# Editing an antibody Fv against a cupin barrel protein

The target is a Cupin 2 conserved barrel domain-containing protein from Chloroflexota.

Target sequence: MSARPGLEIFSWNQTGYKPLVFSHDWQVALLNWEPIFDLEKAGQIERHNHTDEVFVLVKGRAVLFCIAPDGEMQVENMLPNVVYNVTKGTWHNLLSTRDATWIIVENRDTHLSDAEYRQLSSSERSYLLSCLPEWIEG

Starting Fv, numbered sequentially along each chain: VH: EVQLVESGGGLVQPGGSLKLSCAASGFTLLFYPMNWVRQAPGKGLEWVARIRNKAYNSDTYYADSVKDRFTISRDDSKNTAYLQMNNLKTEDTAVYYCARDPPRGMYVIIYWGQGTLVTVSS VL: QTVVTQEPSLTVSPGGTVTLTCGSSTGADVNDYFVNWVQQKPGQAPRGLIGSTRSRLSGTPARFSGSLLGGKAALTLSGVQPEDEAEYYCLLNDISNAVFGGGTKLTVL

All structures and binding effects here come from prediction, not laboratory tests.

## The edge of VL CDR3

The first design makes the edit VL N93A, replacing an asparagine that has no lasting contact with the target. With it in place, predicted binding is stronger than for the starting sequence. The alanine makes no lasting contact either, so the contacts leave the gain unexplained. This design becomes the parent sequence.

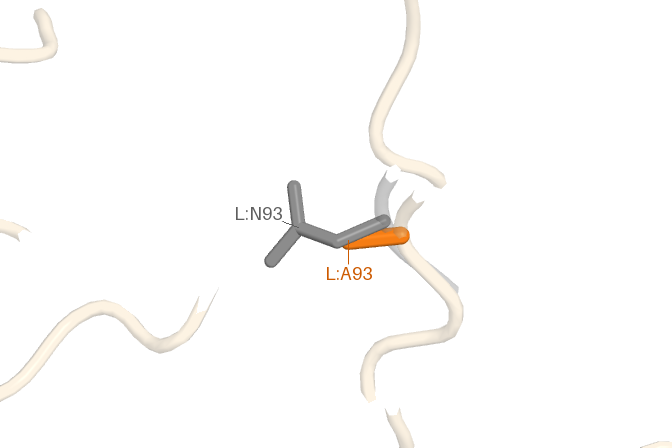
VL N93A has no target residue near enough to draw; close-ups show old side chains gray, new ones orange and target residues blue. Throughout, dashed lines are the polar contacts of just the one model drawn; the discussion ignores those that don't recur across predictions.

## The VH loops and target Gln44

VH A55R enlarges an alanine that grazes target Ile36, Lys41 and Gln44, while VH P102H replaces a proline resting on target Leu112. With these edits, the complex is predicted to form far less readily. The arginine lies against Ile36 and Gln44, and the histidine hydrogen-bonds to the backbone of target His111. These contacts may not repay the loss of proline's packing and rigidity.

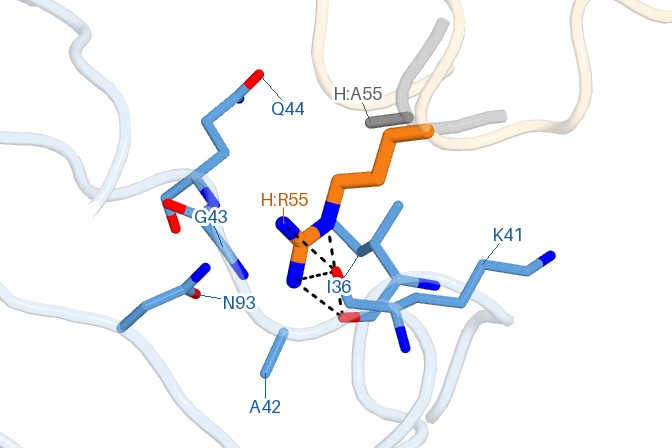
VH A55R beside target Ile36, Lys41 and Gln44.

VH F31Q removes a ring lying against target Gln44, Tyr117, Arg118 and Gln119, and VH R100H changes a residue without stable target contact. This variant is a weaker predicted binder than the parent sequence. The glutamine only brushes Tyr117 and Arg118, although VH Arg104 gains a salt bridge to target Glu34. Lost aromatic packing or altered loop support could be responsible.

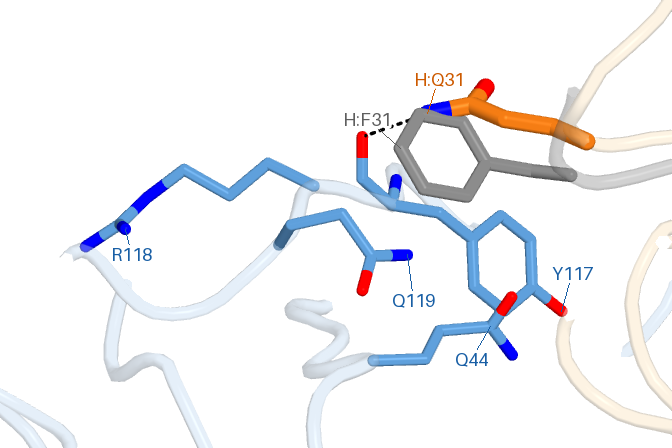
VH F31Q with target Gln44, Tyr117, Arg118 and Gln119.

## The VL loops around target Lys18 and His111

VL F34E replaces a ring touching target Trp12 and Lys18. VL S55Y replaces a serine that hydrogen-bonds to target Asp109 and touches Leu112. Once both are made, the modelled Fv binds far more loosely. The tyrosine keeps the serine's contacts and reaches target Phe22 and His111, but the glutamate retains only Trp12. Hydrogen bonds from VL Asn31 to Lys18 and VL Ser52 to His111 disappear, suggesting a disturbed fit across both loops.

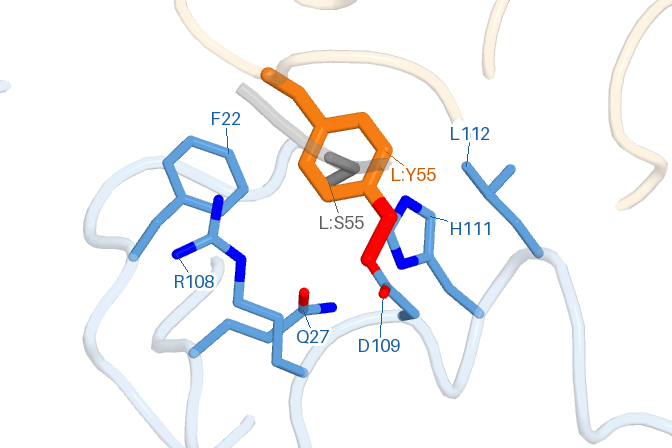
VL S55Y among target Phe22, Asp109, His111 and Leu112.

Next come VL S52W and VL R54L. The serine touches target Pro19 and hydrogen-bonds to His111; the arginine rests on target Phe22 and bonds to Arg108 through its own backbone. If these edits are introduced, binding is expected to weaken. The tryptophan spreads over target Tyr17, Pro19, His111 and Leu112, and the leucine keeps Phe22. Both hydrogen bonds vanish, and extra hydrophobic surface apparently fails to compensate.

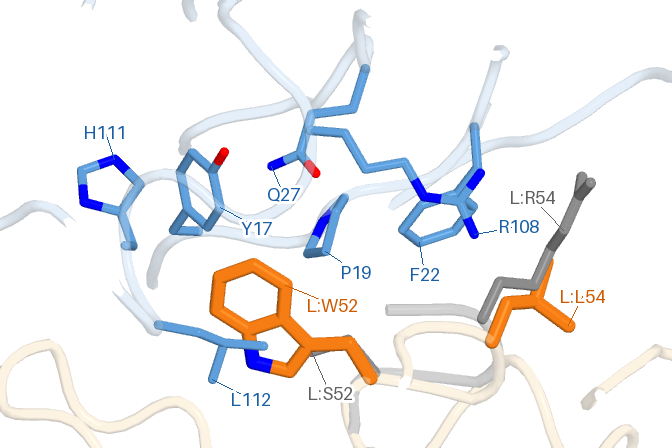
VL S52W and R54L with target Pro19, Phe22, Arg108 and His111.

## VH CDR3 and its neighbours

VH N53D alters a residue skimming target Gln44, and VH P103I replaces a proline set against target Tyr117. Compared with the parent sequence, the prediction is weaker binding. The isoleucine adds target His111 and VH Arg104 reaches target Ile36 and Gln44, while the aspartate holds no contact. The new charge or a looser loop may be the cost.

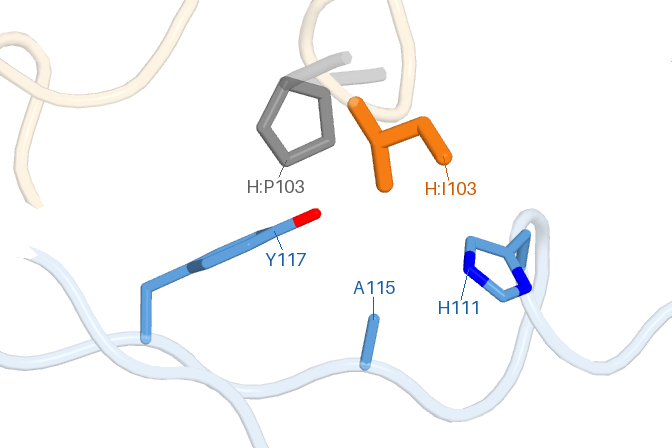
VH P103I near target His111 and Tyr117.

VH M106T shortens a methionine lying on target Tyr17 and His111, while VL F34N removes the ring against target Trp12 and Lys18. With both in place, predicted binding is far weaker than for the parent sequence. Neither new residue can be placed reliably, so their contacts are unknown. Trading two large hydrophobic side chains for small polar ones plausibly removes important packing.

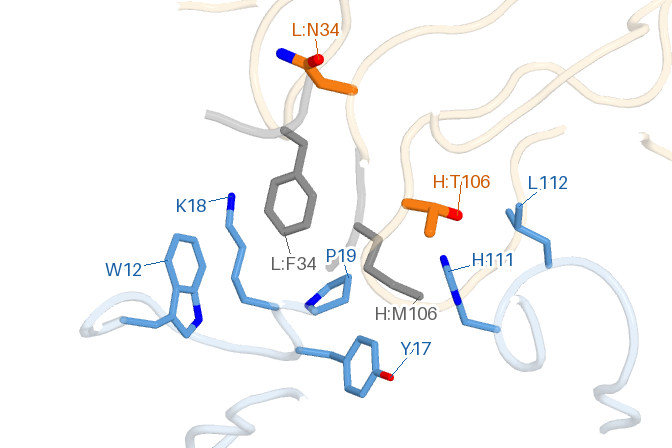
VH M106T and VL F34N with target Trp12, Tyr17, Lys18 and His111.

VH M106E changes the same methionine, alongside VH L30S at a position without lasting target contact. After these edits, the modelled complex forms about as readily, and the parent sequence stays. The glutamate loses target Tyr17 but touches and hydrogen-bonds to His111, while VH Arg104 gains contacts including a salt bridge to target Glu34. These polar interactions may offset the lost packing.

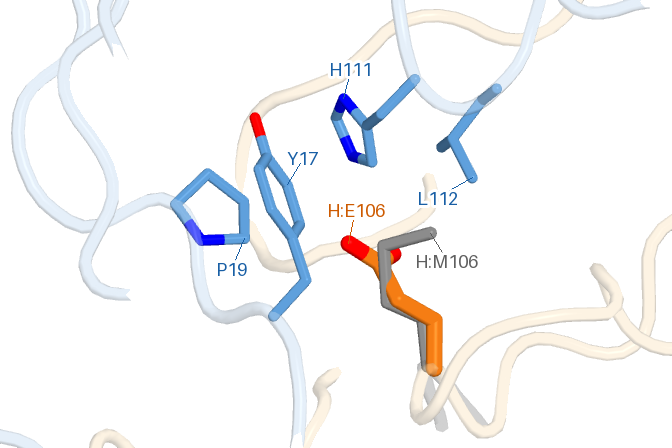
VH M106E beside target Tyr17 and His111.

VH Y56N replaces a tyrosine that hydrogen-bonds to target Glu34 and covers Pro35 and Ile36. VH P103F replaces the proline on target Tyr117. This variant is predicted to bind much like the parent sequence and is not kept. The asparagine bonds to Glu34 and the Ile36 backbone, and the phenylalanine adds target Tyr17 and His111. However, VL Ser52 loses target Pro19 and His111, so gains and losses may cancel.

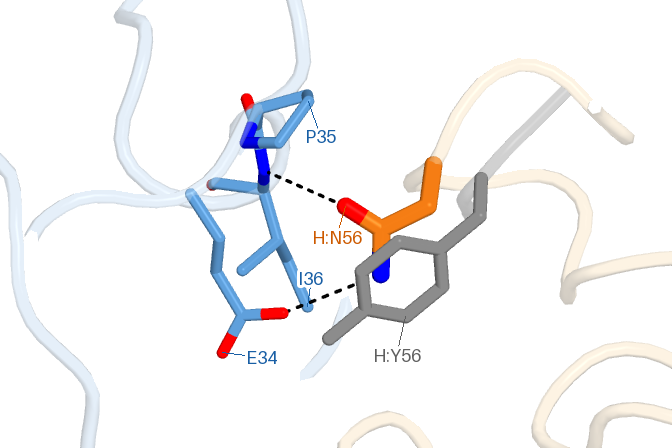
VH Y56N with target Glu34, Pro35 and Ile36.

## Around target Phe22 and Glu34

VL R54Q neutralizes the arginine on target Phe22, close to the target's positively charged Arg4 and Arg108. VL L57I reshapes a leucine touching target Leu112. Once both are made, the Fv is predicted to bind more tightly. The glutamine preserves the Phe22 contact and backbone bond to Arg108, while the isoleucine only grazes Leu112. Reduced charge repulsion is a likely reason, though neither edit is tested alone. Both enter the parent sequence.

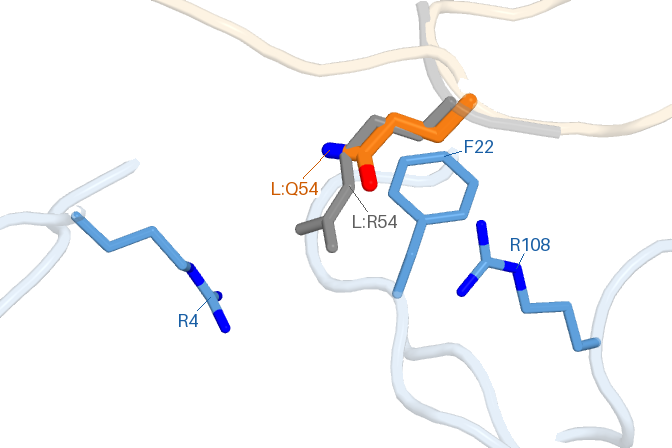
VL R54Q among target Arg4, Phe22 and Arg108.

VH G105A adds a methyl group where glycine skims target Tyr17 and Glu34, and VL I95L changes a residue brushing target Thr15. If the pair is introduced, predicted binding improves, and both edits carry forward. The alanine sits against Thr15 and Glu34, its backbone bonding to the latter, while the leucine has no stable contact. VH gains hydrogen bonds to target Lys41 and Gln44, although VH Phe31 now retains only target Gln119. Alanine may steady the loop in a favorable shape, but its contribution is not isolated.

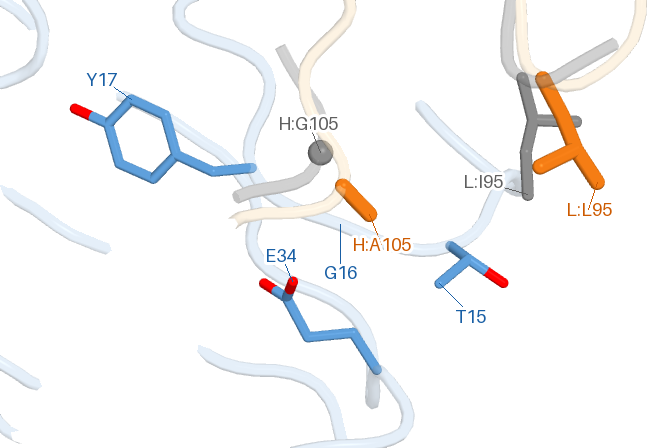
VH G105A and VL I95L near target Thr15, Tyr17 and Glu34.

VH M106E again replaces the methionine on target Tyr17 and His111, now with VL Q54R at the glutamine touching target Phe22. Against the parent sequence, the prediction is far weaker binding. The glutamate holds only Tyr17, the arginine sits near target Arg4, and VH backbone bonds to target Lys41 and Gln44 disappear. Renewed repulsion may contribute, as may the glutamate's failure to bond to His111 this time.

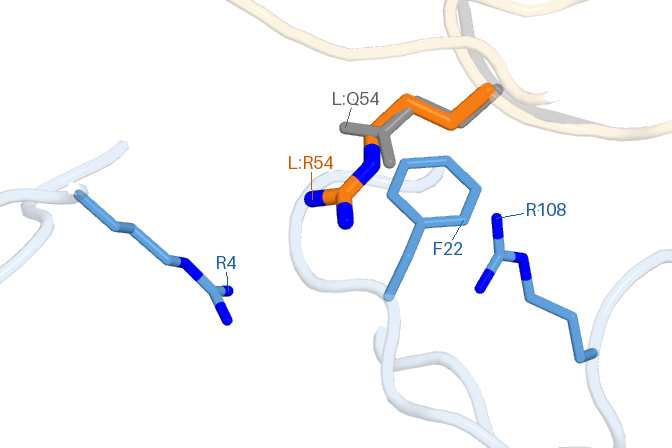
VL Q54R with target Arg4, Phe22 and Arg108.

VL Y33G replaces a tyrosine whose backbone bonds to target Lys18, and VL S55P replaces the serine against target Leu112. With these in place, computed binding is far weaker than for the parent sequence. The glycine keeps the backbone bond and the proline meets target Phe22 and Asp109, but VH loses hydrogen bonds to target Lys41 and Gln44. Changed backbone flexibility could be shifting how the whole Fv sits.

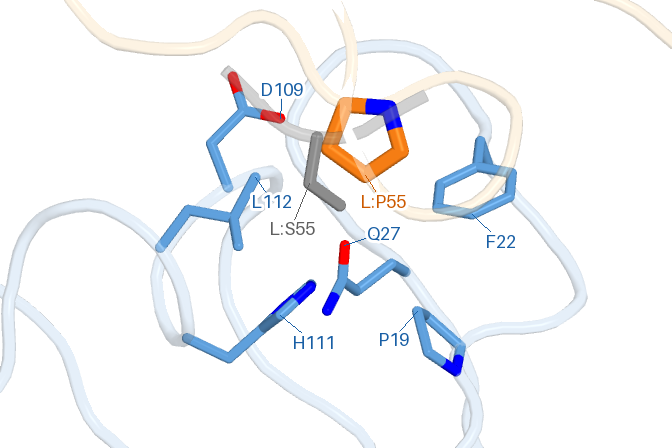
VL S55P beside target Phe22, Asp109 and Leu112.

VH F31T removes the ring on target Gln119, and VL Q54F replaces the glutamine on target Phe22. With these edits, the complex is predicted to form far less readily. Both new residues keep the same partners, so the contacts do not explain the drop.

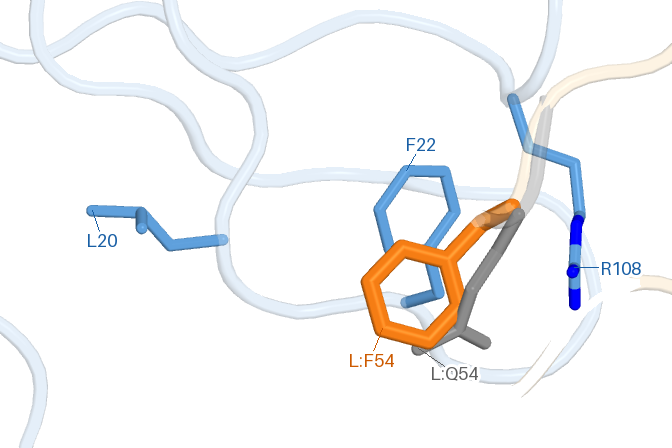
VL Q54F near target Leu20, Phe22 and Arg108.

## The whole interface

The best design combines VH G105A with VL R54Q, L57I, N93A and I95L. It is predicted to bind far better than the starting Fv, with a confidently modelled interface.

Final sequence: VH: EVQLVESGGGLVQPGGSLKLSCAASGFTLLFYPMNWVRQAPGKGLEWVARIRNKAYNSDTYYADSVKDRFTISRDDSKNTAYLQMNNLKTEDTAVYYCARDPPRAMYVIIYWGQGTLVTVSS VL: QTVVTQEPSLTVSPGGTVTLTCGSSTGADVNDYFVNWVQQKPGQAPRGLIGSTQSRISGTPARFSGSLLGGKAALTLSGVQPEDEAEYYCLLADLSNAVFGGGTKLTVL

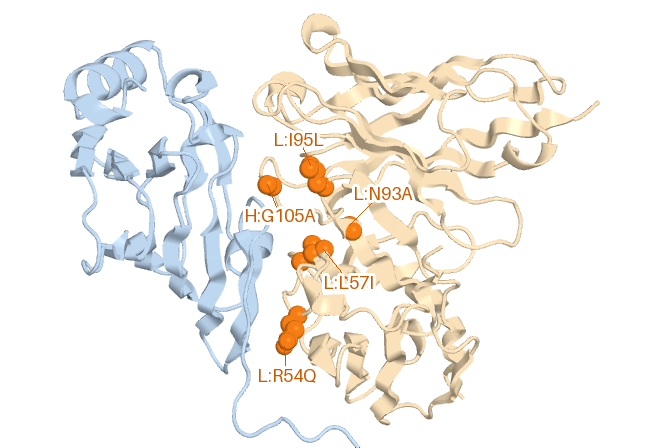
The final complex, with the target pale blue, the Fv pale orange and changed side chains as orange spheres.

The predictions favor hydrophobic packing from VL Phe34 on target Trp12, Tyr17 and Lys18, and from VH Met106 on target Tyr17 and His111. Around them, VH Arg104 pairs with target Glu34 and Glu46, while a hydrogen-bonding side chain at VH 56 and a small alanine at VH 105 also engage Glu34. VL CDR2 fares best with small serines at 52 and 55 and a neutral, polar glutamine at 54.

Since most edits come in pairs, the cautions are tentative. The predictions discourage positive charge near target Arg4 and Arg108, bulky or rigid replacements for those serines, and removing the rings of VH Phe31 or VL Phe34. Extra contacts alone do not ensure better predicted binding, especially when existing hydrogen bonds are lost.